The surface covered by this nanobody was mostly helical. One stretch, near the target's C-terminus, mixed exposed leucines with acidic and polar side chains, and another patch offered hydrophobic residues bordered by arginines. The target was a MarR regulatory protein from Spirochaetales, possibly a single domain of it. All structures and binding outcomes here were computed predictions, and none was measured in an experiment.

Target sequence: MQHSLSRLVAILHRNHAMYVNRVLKPWNITSGEVGFLMTLYQEEGRTQEQLSSILSIDKAAATRALTSLQDKGYIQRRVNEQDKRCKCIYLTQKAKELRQVITTQVRTWNSKAANLIGESTYDQLCLSLETILSNEKAE

Starting nanobody: QLQLVESGGGLVQAGGSMRLSCAASGSIRDYYMGWHRQAPGKQRELVAAILRKATYYDDSVKGRFTISRDNTKNTVYLQMNSLKVEDTAVYYCARFGIDGYIREVYWGQGTQVTVSS

Modelled complex:
Amino acid sequence: MQHSLSRLVAILHRNHAMYVNRVLKPWNITSGEVGFLMTLYQEEGRTQEQLSSILSIDKAAATRALTSLQDKGYIQRRVNEQDKRCKCIYLTQKAKELRQVITTQVRTWNSKAANLIGESTYDQLCLSLETILSNEKAE
Amino acid sequence: QLQLVESGGGLVQAGGSMRLSCAASGSIRDYYMGWHRQAPGKQRELVAAILRKATYYDDSVKGRFTISRDNTKNTVYLQMNSLKVEDTAVYYCARFGIDGYIREVYWGQGTQVTVSS
């Protein structure tokens, strides 16, 4: 067995999901939902299709996560005045007030990894992973 | 919406040097920035990338090309030395996602580099 990249990625993904579920439990936010909030904290007013594409999540999973976030009072959908066929997704005041707390918890996992292996090694690791992602398919 | 504008391309003789610039309309600090190229009839390929001080170079350009960034000018550079005819391509600047939850790639319009023998 020459390599462990696929195994390591799978394990890291699972460990990260468990971490997110644990630290965001007080706000009832799951690992399947947090990516949507983090994307919207960066820019509100995206459609579900845009969010699915950004996060590489299929439509059904995106629908479930966004519906769950809406039911929990974190997002709302509004009709886009320039394109009434699509609804844009916005953060509620509840979500906006939690931005710093949620962002800090999410970033802590990355910070722990960077502290463990050193910032320079962490940056090189991330750059290497992005390089792999950039070369996986014809662009 | 972020815009990336490449400049500095043109015609150069083999063995020569050229510096490409990529000016971003927004911050590039902490972002993964890269240069890709696409030669006629070939697929676009990653040439060099930078995250903070970490760098990557394709084997075909190692030792000849240097990527750098100026965060205060929101500009990424590609210094290309000892140019070869096979370096002829359209060179594109790219900005990758940030924070691991968002992977969006923004592309510039590209700048032509032509190396004549």

Residues were numbered sequentially along each chain, not by an antibody scheme. In the starting model, the binder's CDR1 and CDR2 lay along the target helix carrying D123, Q124, L127, E130 and T131. CDR3 reached across to the other patch, where binder Y101 sat against target H16, V34, G35, M38 and V106. Binder D99 and E104 formed salt bridges with target R107 and R46, respectively. Each step was made on the running best, initially this design.

Step 1 made two swaps in CDR2, A49Y and A54H. A49 had only grazed target L127, while A54 had rested against D123 and Q124. In this variant, predicted binding was far weaker than in the running best. The binder could not be placed with confidence, so there were no new contacts to read. Two rings in place of two methyl groups may have left too little room against the helix. Neither swap was kept.

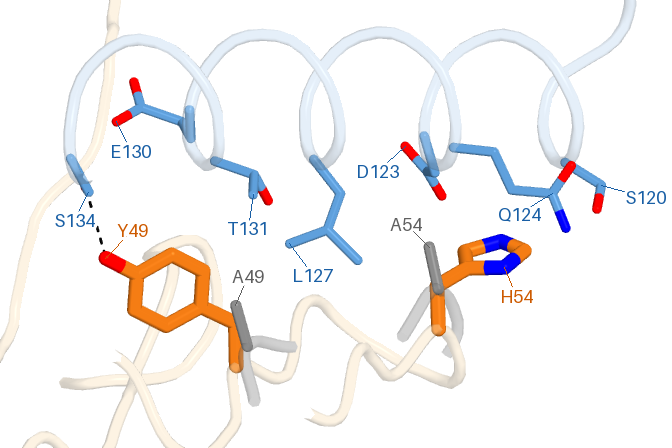
A54H and A49Y near target D123, Q124 and L127, with old side chains in gray, new ones in orange and target residues in blue. Only one of the repeated predictions is pictured each time, with dashes for its possible hydrogen bonds; only those that persist from model to model count as bonds in the text.

Step 2 paired Y32F in CDR1 with R52Y in CDR2. Y32 had lain against target C126, L127 and E130, and R52 had formed salt bridges with E119 and D123. With these swaps on the binder, predicted binding went down against the running best. F32 retained L127 and E130, and Y52 still touched D123, but the salt bridges were gone. Hydrogen bonds from binder T55 to target Q124 and from binder R103 to target S134 also disappeared. Removing a positive charge beside two acids was a likely cost, though the change at position 32 could have contributed.

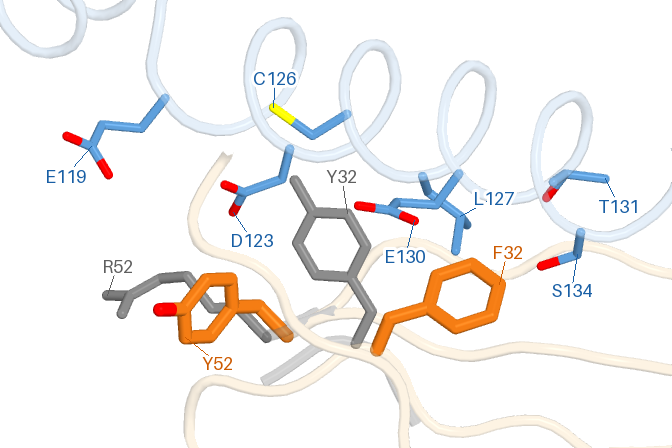
Y32F and R52Y with target E119, D123, C126, L127 and E130.

Step 3 tried L51Y and Y56M, both in CDR2. L51 had contacted target D123 and L127, and Y56 had covered L127 and T131. Edited this way, the binder was predicted to bind about as strongly as the running best. Y51 kept the same partners and M56 added target S128, while CDR3 lost contacts with V34, T39 and S134. Either both positions tolerated these largely hydrophobic replacements, or gains and losses cancelled. The starting design remained the running best.

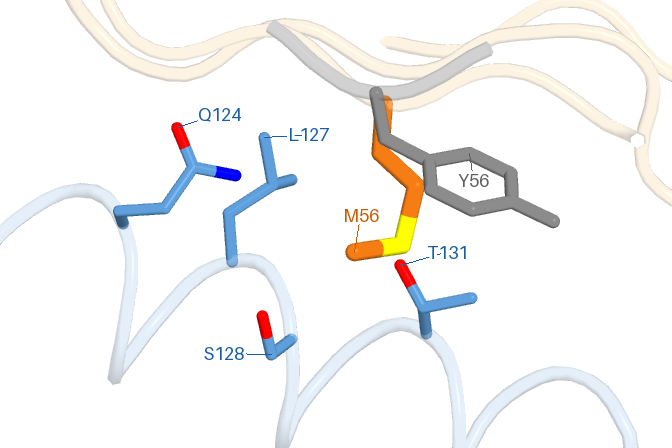
Y56M beside target Q124, L127, S128 and T131.

Step 4 combined K53S in CDR2 with I98W in CDR3. Neither old residue had made a lasting contact with the target. In this variant, the modelled hold on the target was stronger than in the running best. W98 formed a hydrogen bond to target E130, while S53 only brushed D123. Binder Y32, A54 and Y101 picked up target T131, L127 and L55, respectively, as binder L46 and Y56 loosened from the helix. Tryptophan has a ring NH that can donate to a carboxylate, which isoleucine lacks. That was a plausible source of the gain, although the swaps were not tested separately. Both were carried forward.

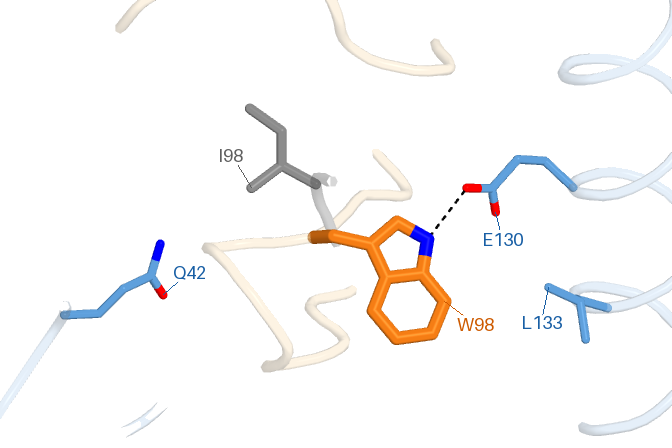
I98W with target Q42, E130 and L133.

Step 5 introduced R52K in CDR2 and G100R in CDR3. R52 had held a salt bridge to target D123, and G100 had lightly touched Q42. These swaps brought predicted binding down relative to the running best. K52 preserved the salt bridge, but R100 placed its positive charge close to target R107. Repulsion between the two arginines seemed the likelier explanation, and the pair was dropped.

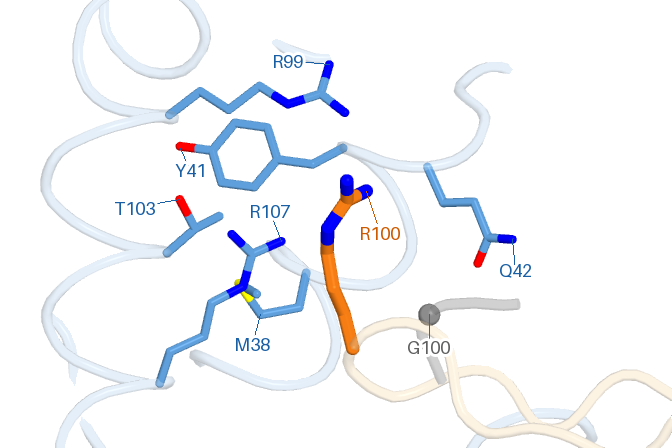
G100R with target M38, Y41, Q42, R99, T103 and R107.

Step 6 made the swaps Y32R and Y56S. Y32 had rested on target L127, E130 and T131, with a hydrogen bond to T131, whereas Y56 by then only skimmed L127. So edited, the binder was expected to bind far less strongly than the running best. No reliable placement emerged, leaving the cause uncertain. Trading two aromatic rings for a charged side chain and a small polar one may have removed too much hydrophobic cover from L127. Both tyrosines stayed.

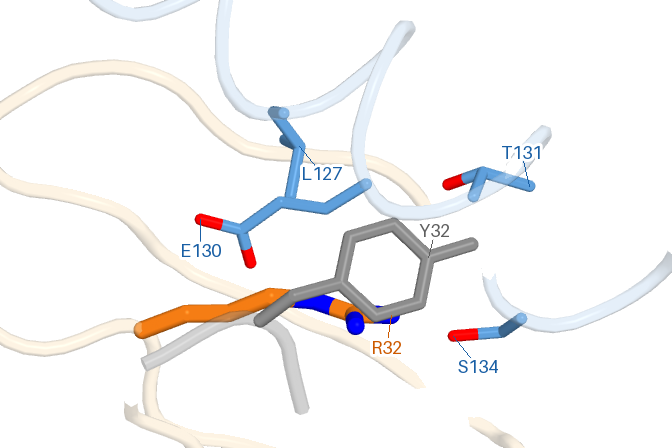
Y32R with target L127, E130, T131 and S134.

Step 7 paired Y32S with A54W. Y32 had the same contacts as before, and A54 had sat against target D123, Q124 and L127. In this variant, the computed interaction was weaker than in the running best. S32 scarcely reached L127 and E130, and W54 lay against S120 and Q124. Binder L46 and Y56 regained target T131, and binder F96 traded S134 for E130. Serine was probably too short to replace the ring's packing, and tryptophan apparently did not fit where alanine had. The variant was set aside.

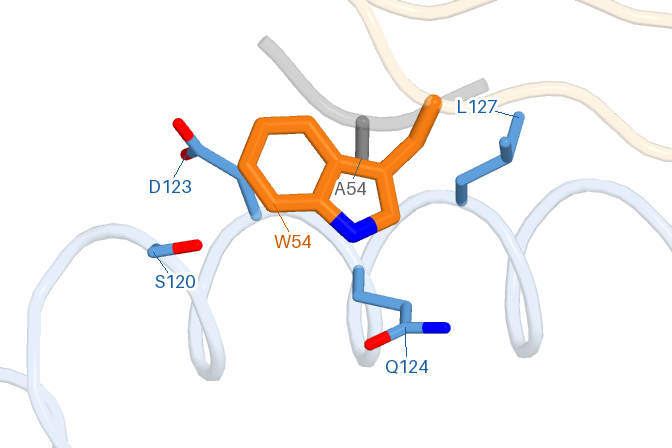
A54W beside target S120, D123, Q124 and L127.

Step 8 tried Y32N with G100H, replacing the tyrosine over target L127, E130 and T131 and the glycine near Q42. With this pair, modelled binding fell below that of the running best. H100 touched target R107 and hydrogen-bonded to it, but N32 made only faint contact with L127 and E130, and several neighbouring contacts along the helix were rearranged. As with serine, lost packing at position 32 may have outweighed anything gained elsewhere. Neither swap was retained.

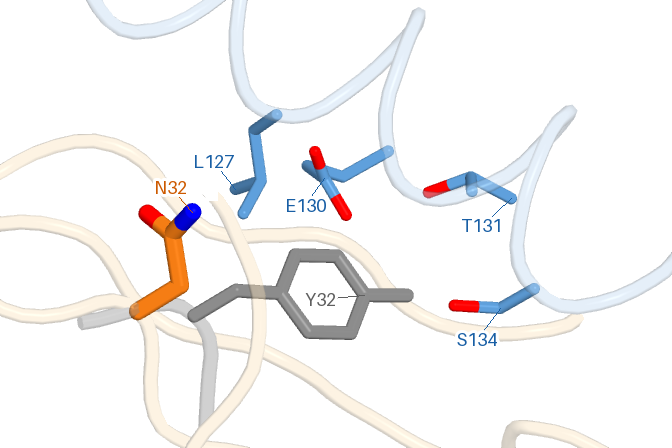
Y32N with target L127, E130, T131 and S134.

Step 9 combined S53Y in CDR2 with D99S in CDR3. In the running best, S53 had just brushed target D123, and D99 had done the same with Q42. The edited binder was predicted to bind less strongly than the running best. Y53 found no stable partner, and S99 remained at the edge of Q42. These contacts did not explain the drop, though losing a negative charge near the target's arginines might have mattered. The running best was unchanged.

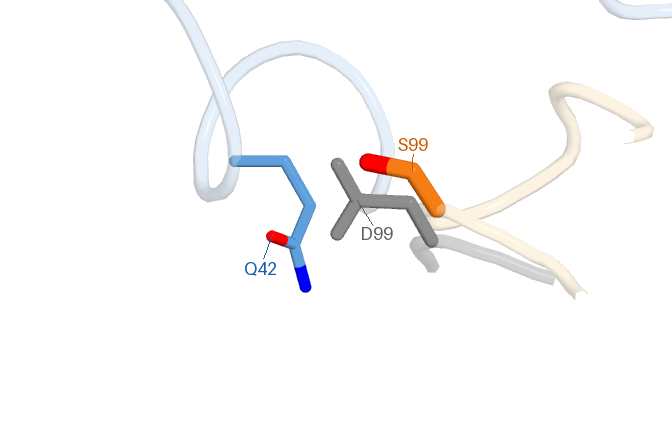
D99S beside target Q42.

Step 10 introduced I50L in CDR2 and G100T. The old residues had made only marginal contacts, I50 with target L127 and G100 with Q42. In this variant, predicted binding was weaker than in the running best. L50 stayed marginal, and T100 had no steady contact. Binder W98 lost its hydrogen bond to target E130, although others appeared between binder S53 and target D123 and, as a salt bridge, between binder E104 and target R46. A branched residue replacing flexible glycine may have reshaped CDR3 without supplying a contact of its own. The pair was discarded.

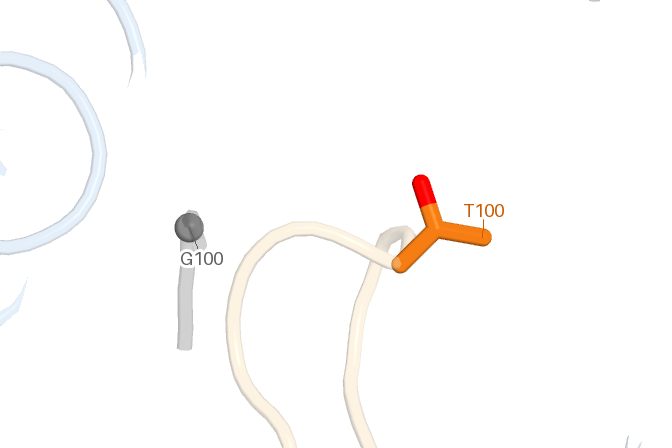
G100T, with the old binder laid onto the new pose and no target residue near enough to draw.

Step 11 paired L51R with D99S. L51 had lain against target C126 and L127, and D99 had grazed Q42. With these swaps, computed binding was down against the running best. R51 formed a salt bridge to target D123 and S99 hydrogen-bonded to Q42, but the leucine's packing was gone, as was the hydrogen bond from binder Y32 to target T131. Polar contacts at a surface compete with water, and these may not have repaid the losses. Both variants containing D99S had fared worse, so the missing charge also remained a suspect. Neither swap was kept.

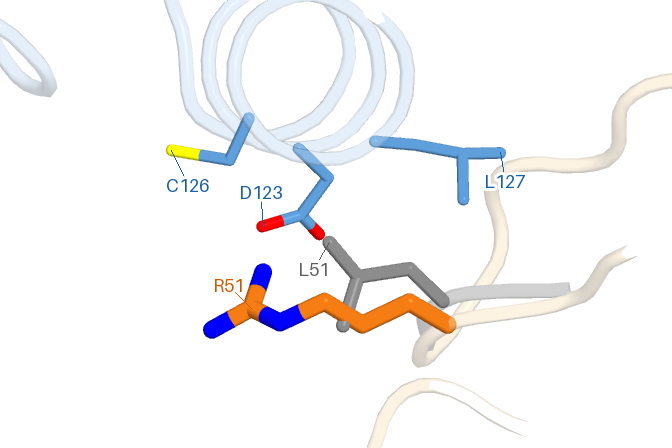
L51R with target D123, C126 and L127.

Step 12 made Y56H in CDR2 and F96T in CDR3. Y56 had skimmed target L127, and F96 had rested on S134. Edited this way, the binder was predicted to bind more strongly than the running best. H56 settled against L127, while T96 hardly touched E130 and S134. Elsewhere, binder W98 gained target L133, binder D99 formed a salt bridge with target R46, and binder Y101 made a backbone-to-backbone hydrogen bond with target I54. Some contacts were lost, including the salt bridge from binder R103 to target E130. Smaller side chains may have let CDR3 seat differently, but the credit could not be divided. Both swaps were carried forward.

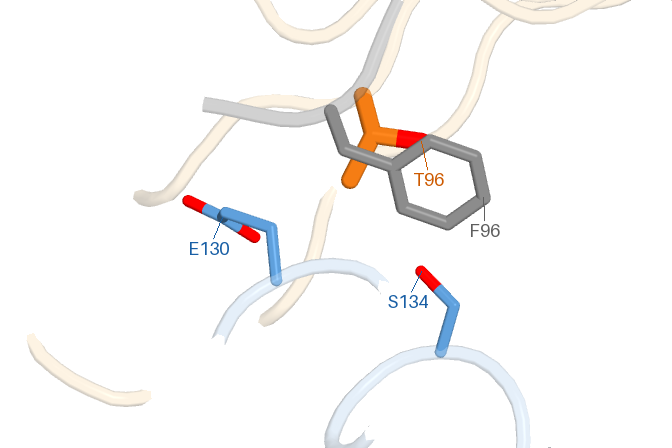
F96T with target E130 and S134.

Step 13 tried A54T in CDR2 and R103Y in CDR3. A54 had fitted against target D123, Q124 and L127, and R103 had contacted S134 and K137, hydrogen-bonding to the serine. In this variant, the predicted association was far weaker than in the running best. The model gave no trustworthy pose from which to read contacts. Every larger residue tried at position 54 had come with a loss, which suggested crowding, but replacing the long, flexible arginine could have mattered as much. Both swaps were dropped.

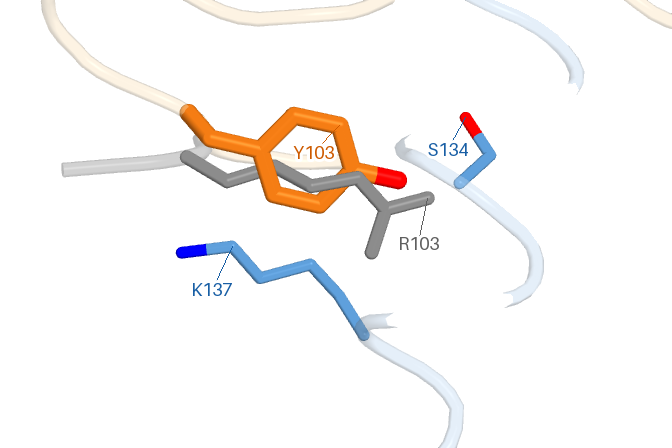
R103Y near target S134 and K137, with the variant laid onto the earlier design's pose.

Step 14 put two aromatic residues into CDR3 with T96Y and G100F. T96 had been at the fringe of target E130 and S134, and G100 at the fringe of I54. These swaps sent predicted binding far below that of the running best. The pose shifted, with Y96 against S134 and F100 against V34, G35, M38 and V106, the patch that binder Y101 had occupied at the start. Y101 lost its backbone hydrogen bond to target I54, and binder D99 lost its salt bridge to R46. The new phenylalanine may have gained its packing by displacing the rest of the loop. The running best stood.

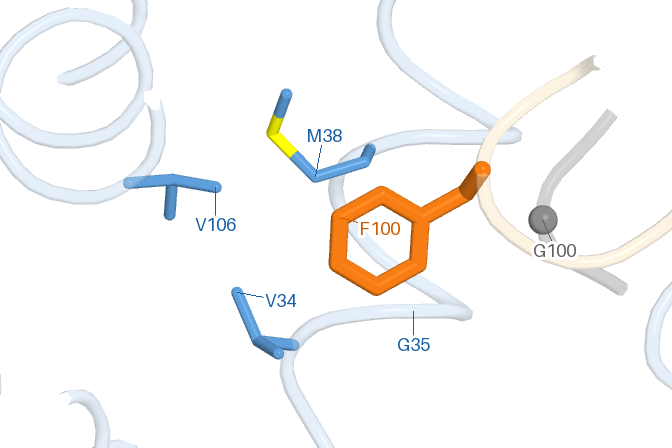
G100F with target V34, G35, M38 and V106, the old binder laid onto the new pose.

Step 15 combined Y32I with G100D. Y32 had contacted target E130 and T131, with a hydrogen bond to the latter, and G100 had grazed I54. With these edits, the binder was expected to bind more strongly than the running best. The pose shifted here too. I32 lay against L127 and E130, and D100 touched M38 and formed a salt bridge with R107. Binder Y101 gained target G35 and M38, while binder L51 moved from C126 and L127 to D123. Aspartate plausibly suited the charge that arginine had opposed in step 5, and isoleucine offered packing that serine and asparagine had not. Neither effect was isolated, and both swaps were kept.

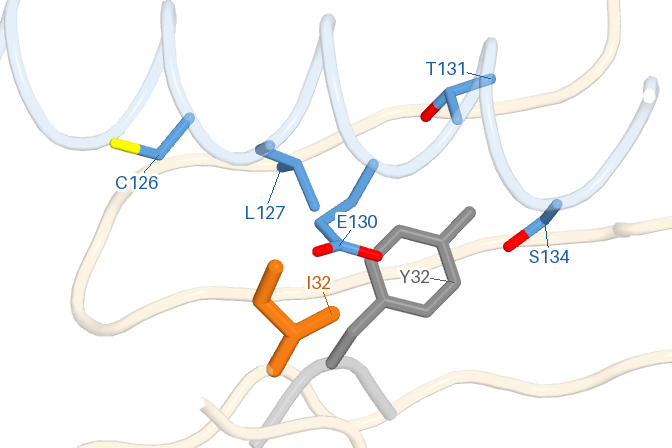
Y32I with target C126, L127, E130, T131 and S134.

The overall best design carried Y32I, K53S, Y56H, F96T, I98W and G100D. Its predicted binding was far better than that of the starting nanobody, and its interface was modelled with moderate confidence.

Final nanobody: QLQLVESGGGLVQAGGSMRLSCAASGSIRDYIMGWHRQAPGKQRELVAAILRSATHYDDSVKGRFTISRDNTKNTVYLQMNSLKVEDTAVYYCARTGWDDYIREVYWGQGTQVTVSS

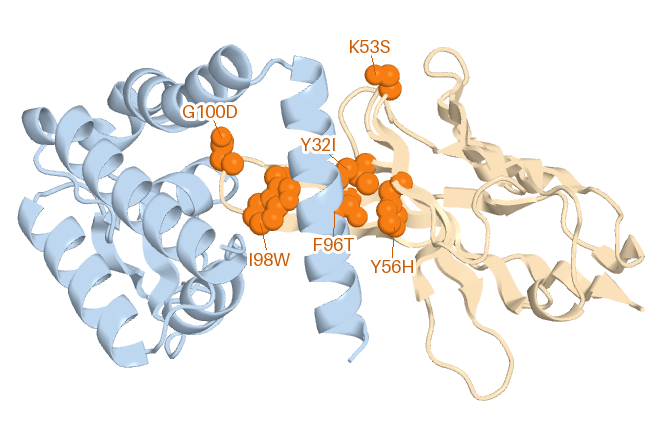
The whole final complex, with the target in pale blue, the binder in pale orange and the side chains that differ from the start as orange spheres.

The predictions favored a binder that covered both parts of the site and matched their charges, although every preference was inferred from paired swaps. Along the acidic helix, they favored a positive side chain at binder position 52 facing target D123, and a hydrogen-bond donor, W98, facing E130, with binder R103 supplying a salt bridge to the same acid. Around target L127 and T131, the preferred arrangement had hydrophobic I32 and the compact ring of H56, with an uncharged, largely hydrophobic residue at position 51. Position 54 was best left as alanine, next to the backbone hydrogen bond from binder T55 to target Q124, and a small threonine sufficed at 96.

On the other patch, the predictions favored aromatic Y101 against target G35, M38, L55 and V106, aliphatic I102 against T39, Q42 and I54, and acidic residues at binder positions 99 and 100, the latter paired with target R107. They disfavored variants with added bulk at binder positions 49 or 54, a small polar or positive residue at 32, or tyrosine in place of the arginines at 52 and 103. At position 100, positive, branched and ring-bearing side chains all came with weaker predicted binding, even when they made new contacts.